Side-chain swaps in a nanobody against a YjzC family protein

The target is a YjzC family protein from Planctomycetia: MSTSTQVRIHTGQPCPASGIYRFDGYLDGTIYPSPLPGEREVALSRPNIAPPIRSANKGCFWLLVRPS

The starting nanobody, numbered sequentially along its chain, is: QVQLQESGGGLVQAGGSLRLSCAASGHTSSIAAVGWFRQAPGKEREFVGAIILSIDFTSYADSVKDRFTISRDNAKNTVYLEMNNLKPEDTAVYYCAAGLPDSMYRLYRGEADYWGQGTQVTVSS

The predicted pose of the binder on its target:
């Protein structure tokens, strides 16, 4: 079984690894409303605080997709 | 451990305002978010709103958006719920709740690591 570890954080958490993070659903368990195109990814540098989706006024999960 | 105590509930006429306080004590530095919930007789407890403390990010249920405001006192371990333009349907026991860093997202799904005892708000017409 693969043991690859994914970095997943949520709004308000310090970023543990620098890189590009992708929207991975809202904290309430929904995916609505859809983030604006420019909000679907965010560049974070350790230890910057993960942001919400501003257009939706909702906190969300962020998945690290491109480490830097 | 964290202890939460609500205060400020009472009887108010429709259209009136009331401010609730949620005072935290104990290991308060571990609190990542505070939520407000309410439960009317015979109904399930519902989410009212929450604040993520690290970034002062607030969000609210649609039923109270534009009427309720969550804030905190930077010098104290206290979170407030300011309720304006109150309606009879806002009558409920109001609870504050706290989430720890790795689990605070559960507030948005109706669960929490710590709960207060509740304070009654009654809105008369």
């Amino acid at each position: 079984m693969s043991t690859s570890t994914q970095v997943r954080i949520h709004t308000g958490q310090p970023c543990p690894a620098s890189g590009i993070y992708r929207f991975d659903g809202y904290l309430d368990g929904t995916i609505y409303p859809s983030p604006l195109p420019g909000e679907r990814e965010v560049a974070l540098s350790r230890p910057n605080i993960a942001p919400p989706i501003r257009s939706a006024n909702k906190g969300c999960f962020w998945l690290l997709v491109r480490p830097s | 451990q964290v202890q939460l105590q609500e205060s400020g509930g009472g009887l108010v006429q429709a259209g009136g305002s009331l401010r609730l306080s949620c005072a935290a004590s104990g290991h308060t530095s571990s609190i990542a978010a505070v939520g407000w919930f309410r439960q009317a007789p015979g109904k399930e407890r519902e989410f009212v709103g929450a604040i993520i403390l690290s970034i002062d990010f607030t969000s609210y249920a649609d039923s109270v958006k534009d009427r309720f405001t969550i804030s905190r006192d930077n010098a104290k371990n206290t979170v407030y719920l300011e309720m304006n333009n109150l309606k009879p349907e806002d009558t409920a026991v109001y609870y504050c709740a706290a989430g720890l860093p790795d689990s605070m997202y559960r507030l948005y799904r109706g669960e929490a690591d710590y709960w207060g005892q509740g304070t009654q708000v009654t809105v008369s017409s």

All structures and binding outcomes here are computed predictions, with no laboratory measurement behind them.

The first candidate, S54F with T58S, is predicted to be severely damaging. In the nanobody's CDR2 loop, Ser54 hydrogen-bonds to the backbone of target Gly12, while Thr58 only grazes target Asn57. The candidate has no reliable docked position. A phenyl ring cannot make serine's bond and may be too bulky here, though the two swaps are not tested separately.

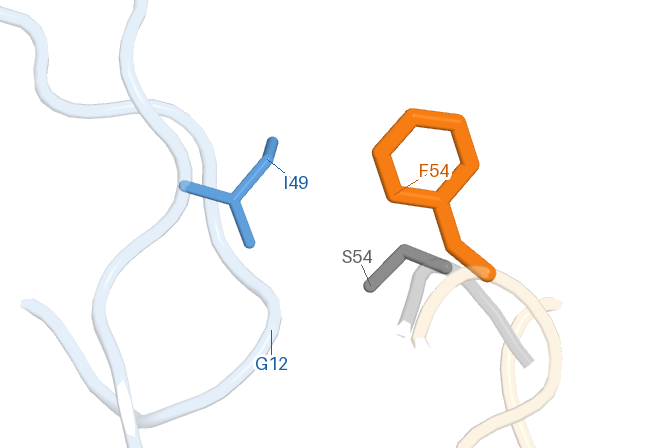
S54F beside target Gly12 and Ile49, with the old side chain gray, the new one orange and target residues blue. Here and below, any dashes link polar atoms that lie close in one sampled model; a bond that most other predictions lack is treated as absent in the text.

Pairing F57V with P101H is also predicted to be very damaging. Binder Phe57 rests against target Pro52, Asn57 and Lys58, and the backbone of Pro101, in CDR3, hydrogen-bonds to target His10. No convincing complex emerges after the swaps, perhaps partly because valine cannot cover the surface that the ring does.

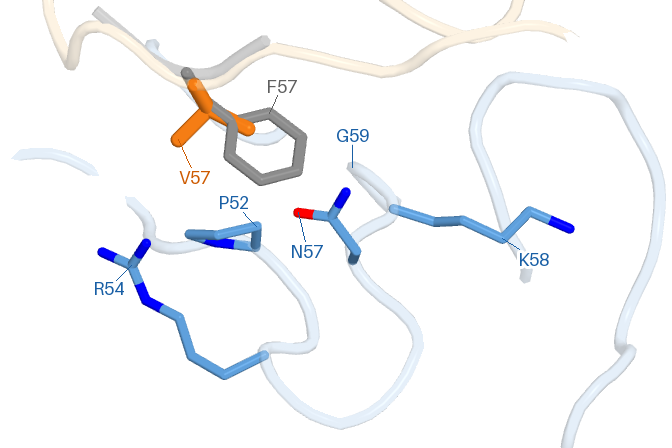
F57V laid onto the earlier design's pose, near target Pro52, Asn57 and Lys58.

Next come A32G and S59E, which together are predicted to be advantageous. Position 32, in CDR1, makes no lasting target contact in either form. Binder Ser59 merely brushes target Asn57, whereas the longer Glu59 lies against target Lys58 and hydrogen-bonds to the backbone of target Gly59. These gains may outweigh the like charge of nearby target Asp28 and the loss of binder Arg109's bond to the backbone of target Leu27. This candidate becomes the template, the design on which further swaps are made.

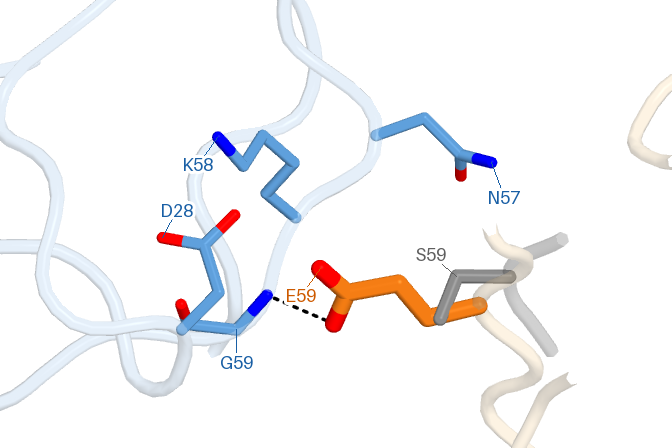
S59E with target Asp28, Lys58 and Gly59.

On that template, T58D plus D102G is predicted to be strongly damaging. Before and after, binder position 58 skims target Asn57, and binder position 102 skims target His10 and Gln13. Binder Glu59 even escapes its close approach to target Asp28, so the contacts do not explain the result.

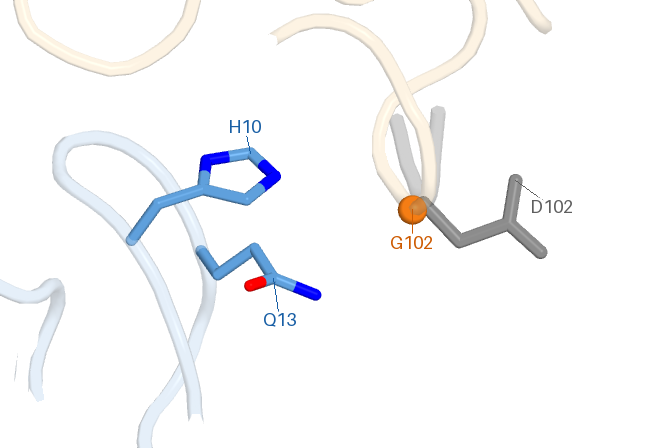
D102G near target His10 and Gln13.

Combining F57V with Y108S is predicted to do heavy damage. The swaps strip the binder of the Phe57 ring, beside target Pro52, Asn57 and Lys58, and the Tyr108 ring, against target Leu27 and Asp28. The candidate cannot be placed with confidence, plausibly because the smaller side chains leave both patches uncovered.

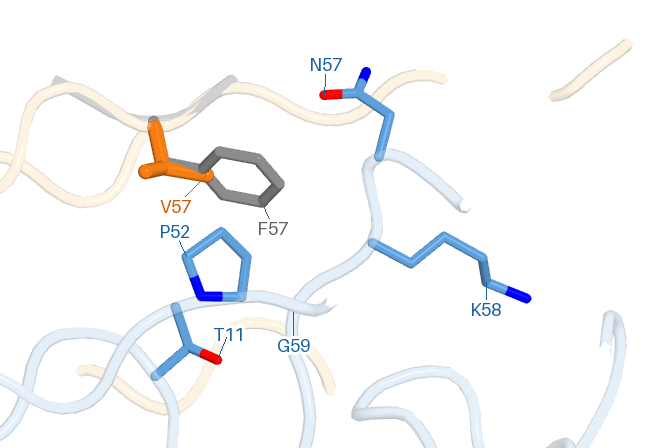
F57V overlaid on the earlier design's pose, with target Thr11, Pro52, Asn57 and Lys58.

A candidate carrying I52V, E59Q and Y108I is predicted to be highly damaging. Binder Gln59 keeps glutamate's contacts with target Lys58 and Gly59 without the charge conflict. However, the shorter Val52 gives up Ile52's hold on target Thr11, and Ile108 reaches target Leu27 but not Asp28. Elsewhere in the binder, Ser54 loses its hydrogen bond and Met104 shifts from target His10 and Gly12 to Leu27, suggesting a disturbed fit despite some new contacts.

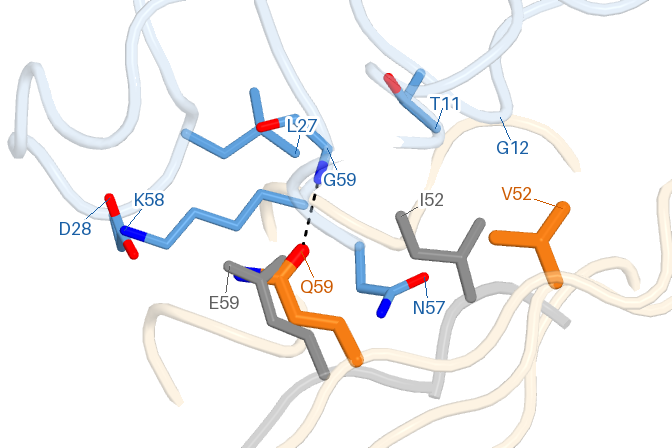
E59Q and I52V among target Thr11, Gly12, Asp28, Lys58 and Gly59.

For I52R with I55V, the prediction is severe damage. The binder's Ile52 and Ile55 sit against target Thr11 and Ile49, respectively, and without them no dependable binding arrangement appears. Arginine brings length and charge to a site that may prefer a compact hydrophobic group, while valine shortens the reach toward target Ile49.

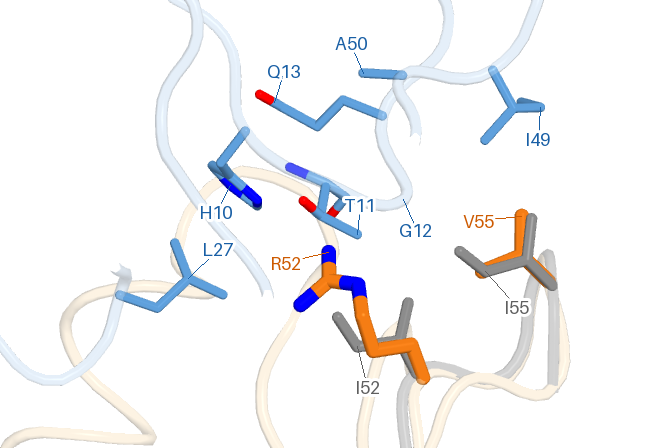
I52R and I55V laid onto the earlier design's pose, near target Thr11, Gly12 and Ile49.

The CDR3 swaps D102E, R106K and Y108F are jointly predicted to be advantageous. Binder Phe108 covers target Leu27 and Asp28 as tyrosine does, so the hydroxyl seems dispensable. Binder position 102 still only grazes the target, and 106 has no steady contact. Meanwhile, binder Arg109 regains its bond to the backbone of target Leu27 and settles against Asp28. That may explain the gain, though no single swap can claim it. All three enter the template.

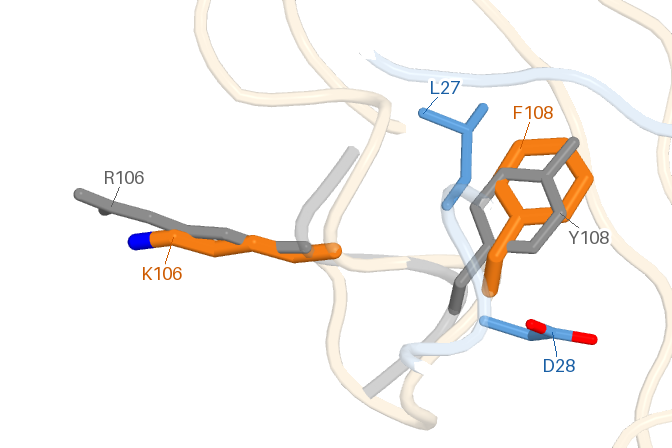
Y108F and R106K with target Leu27 and Asp28.

P101Q with R109V is predicted to be tolerated, leaving binding essentially unchanged. In this template, binder Pro101 touches target His10 only lightly, as does its replacement. Binder Val109 still leans on target Asp28 but lacks arginine's hydrogen bond, and binder Phe108 slips off Asp28. These contacts appear expendable here, but with no gain, the template stays as it is.

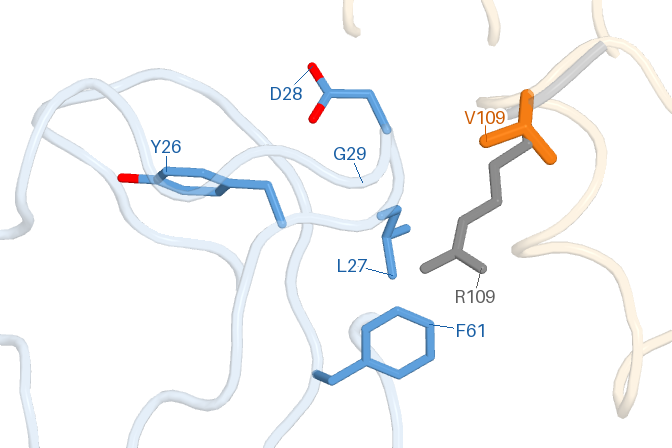
R109V near target Leu27 and Asp28.

Together, S54N, Y105F and R109Y are predicted to be very damaging. Binder Asn54 and Tyr109 preserve the hydrogen bonds to the target backbone, so the visible losses are in packing. Binder Phe105 keeps target His10 and Phe61 but loses Leu27, Tyr109 lacks arginine's contact with target Asp28, and binder Phe57 leaves target Gly59.

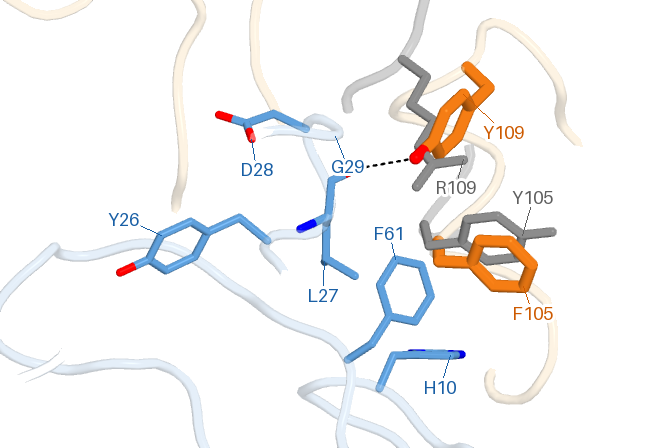
R109Y and Y105F with target His10, Leu27, Asp28 and Phe61.

When Y105F is paired with F57Q, the predicted damage is again large. Binder Gln57 stays against target Pro52 and hydrogen-bonds to target Asn57, but gives up the ring's packing along Asn57, Lys58 and Gly59. Binder Phe105 again misses target Leu27, hinting that tyrosine's hydroxyl supplies useful reach. The new polar bonds apparently cannot make up for the lost surface.

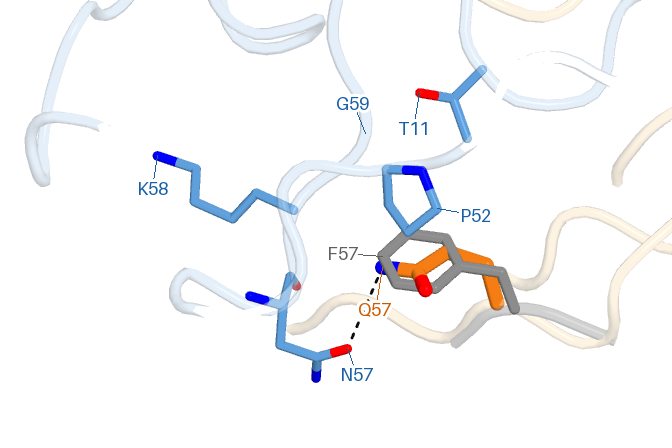
F57Q beside target Pro52, Asn57, Lys58 and Gly59.

The candidate with E59L and Y105R is predicted to be severely damaging. No trustworthy complex is found. Leucine's side chain cannot hydrogen-bond to target Gly59, and arginine puts a flexible, charged group where binder Tyr105 meets target His10, Leu27 and Phe61. Either change could be responsible.

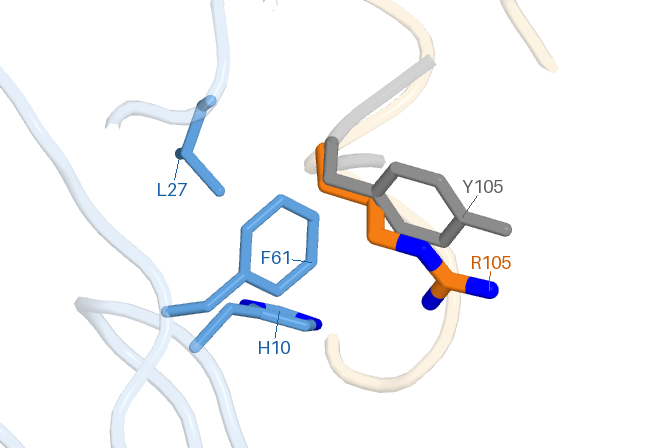
Y105R with target His10, Leu27 and Phe61.

Making L53F alongside E102D is predicted to be advantageous. Binder position 53 has no persistent target contact as leucine or phenylalanine, and the restored Asp102 brushes target His10 and Gln13 just as glutamate does. The contacts offer no explanation, although the new ring might influence the shape of CDR2. Both swaps join the template.

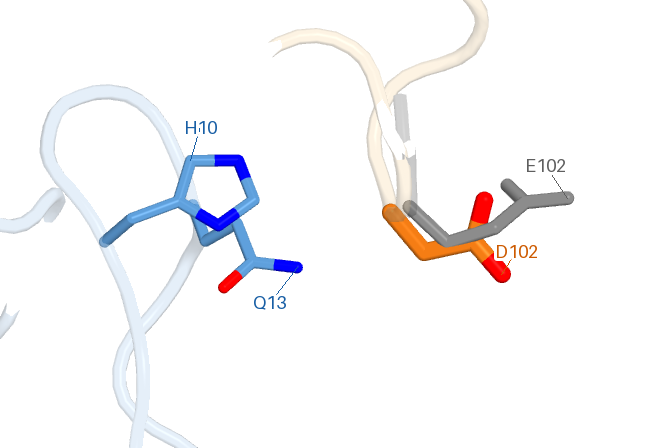
E102D beside target His10 and Gln13.

Y105T combined with F108G is predicted to be deeply damaging. Binder Tyr105 and Phe108 both rest on target Leu27, and between them also cover target His10, Phe61 and Asp28. Threonine and glycine offer far less surface, which probably explains why the candidate finds no credible position on the target.

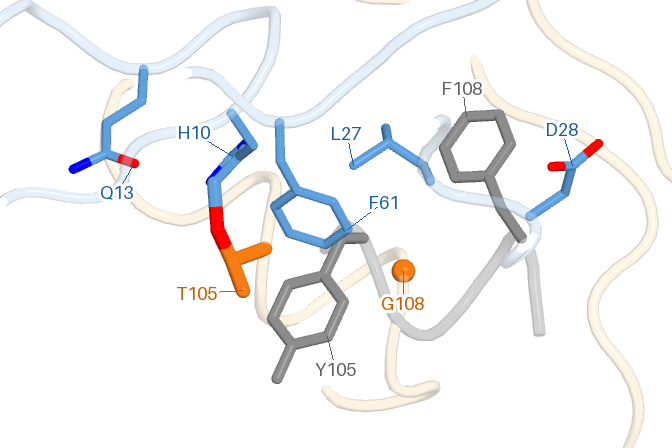
Y105T and F108G near target His10, Leu27, Asp28 and Phe61.

With I52Q and P101I, the predicted effect is strongly damaging. Binder position 52 trades target Thr11 for Gly12, while Ile101 lacks proline's backbone bond to target His10 and only skims Gly12 and Pro14. Binder Phe108 also loses target Asp28, and Arg109 its bond to target Leu27, suggesting that the disturbance spreads along CDR3.

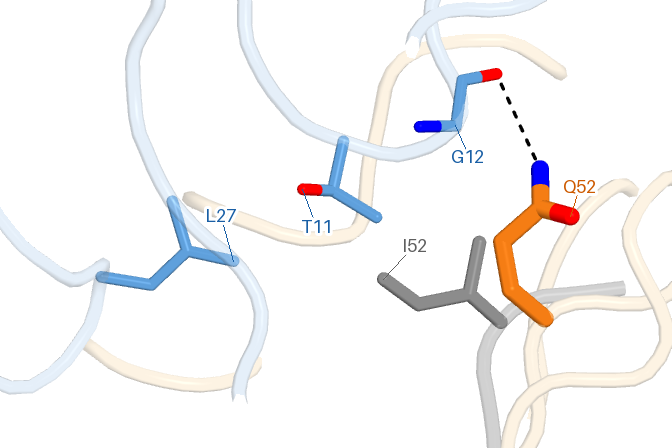
I52Q with target Thr11, Gly12 and Leu27.

A candidate combining P101N, D102Y and F108H is predicted to be highly damaging. Binder Asn101 loses steady contact, but Tyr102 takes over the backbone bond to target His10 and spreads across His10, Gly12, Gln13 and Pro14. Binder His108 retains target Leu27 and Asp28. However, binder Ser54 loses its hydrogen bond and Met104 moves from target His10 and Gly12 to Leu27, so the new tyrosine may gain its contacts at the expense of better ones.

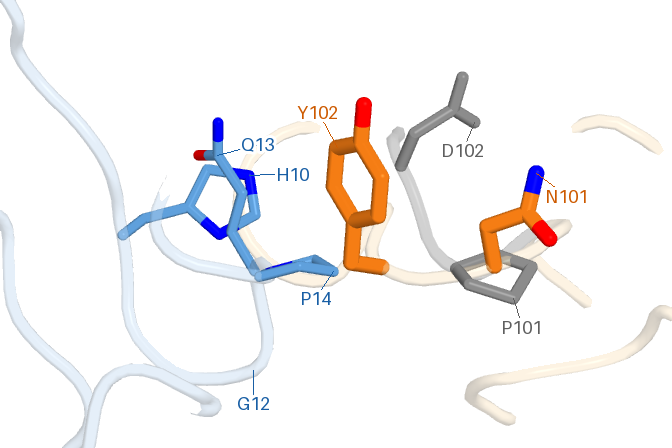
D102Y and P101N, with the old binder laid onto the new pose, near target His10, Gly12, Gln13 and Pro14.

The best design overall carries A32G, L53F, S59E, R106K and Y108F, a set predicted to be strongly advantageous over the start, with a confidently modelled interface. Its sequence is: QVQLQESGGGLVQAGGSLRLSCAASGHTSSIGAVGWFRQAPGKEREFVGAIIFSIDFTEYADSVKDRFTISRDNAKNTVYLEMNNLKPEDTAVYYCAAGLPDSMYKLFRGEADYWGQGTQVTVSS

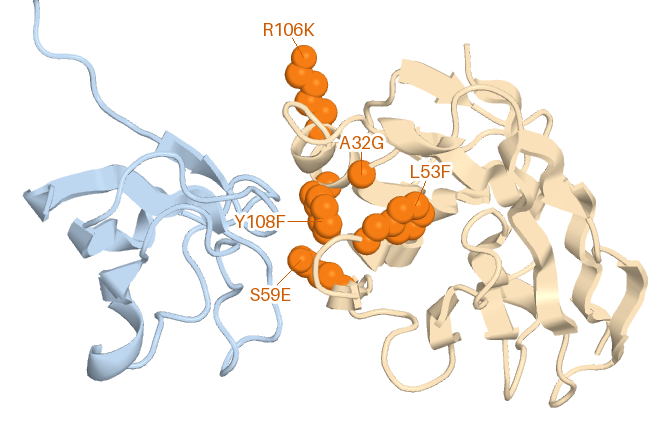
The whole final complex, with the target pale blue, the binder pale orange and side chains that differ from the start as orange spheres.

Against this target, the predictions favor a binder built around aromatic rings: Phe57 on target Pro52 and Asn57 through Gly59, Tyr105 on target His10, Leu27 and Phe61, and Phe108 on target Leu27 and Asp28. The binder's hydrophobic Ile52, Ile55 and Met104 fill in against target Thr11, Ile49 and His10, respectively. The favored polar anchors are a small Ser54 and a longer Glu59, both bonding to the target backbone. Binder Pro101 and Arg109 add hydrogen bonds, though replacing them together with glutamine and valine is tolerated.

The predictions disfavor candidates that replace those rings with small or charged side chains, drop the hydroxyl of binder Tyr105, or alter binder Ile52 or Ser54. Since every candidate combines swaps, these preferences are inferences from recurring patterns. Broadly, the predictions favor adding contacts while leaving the existing packing in place.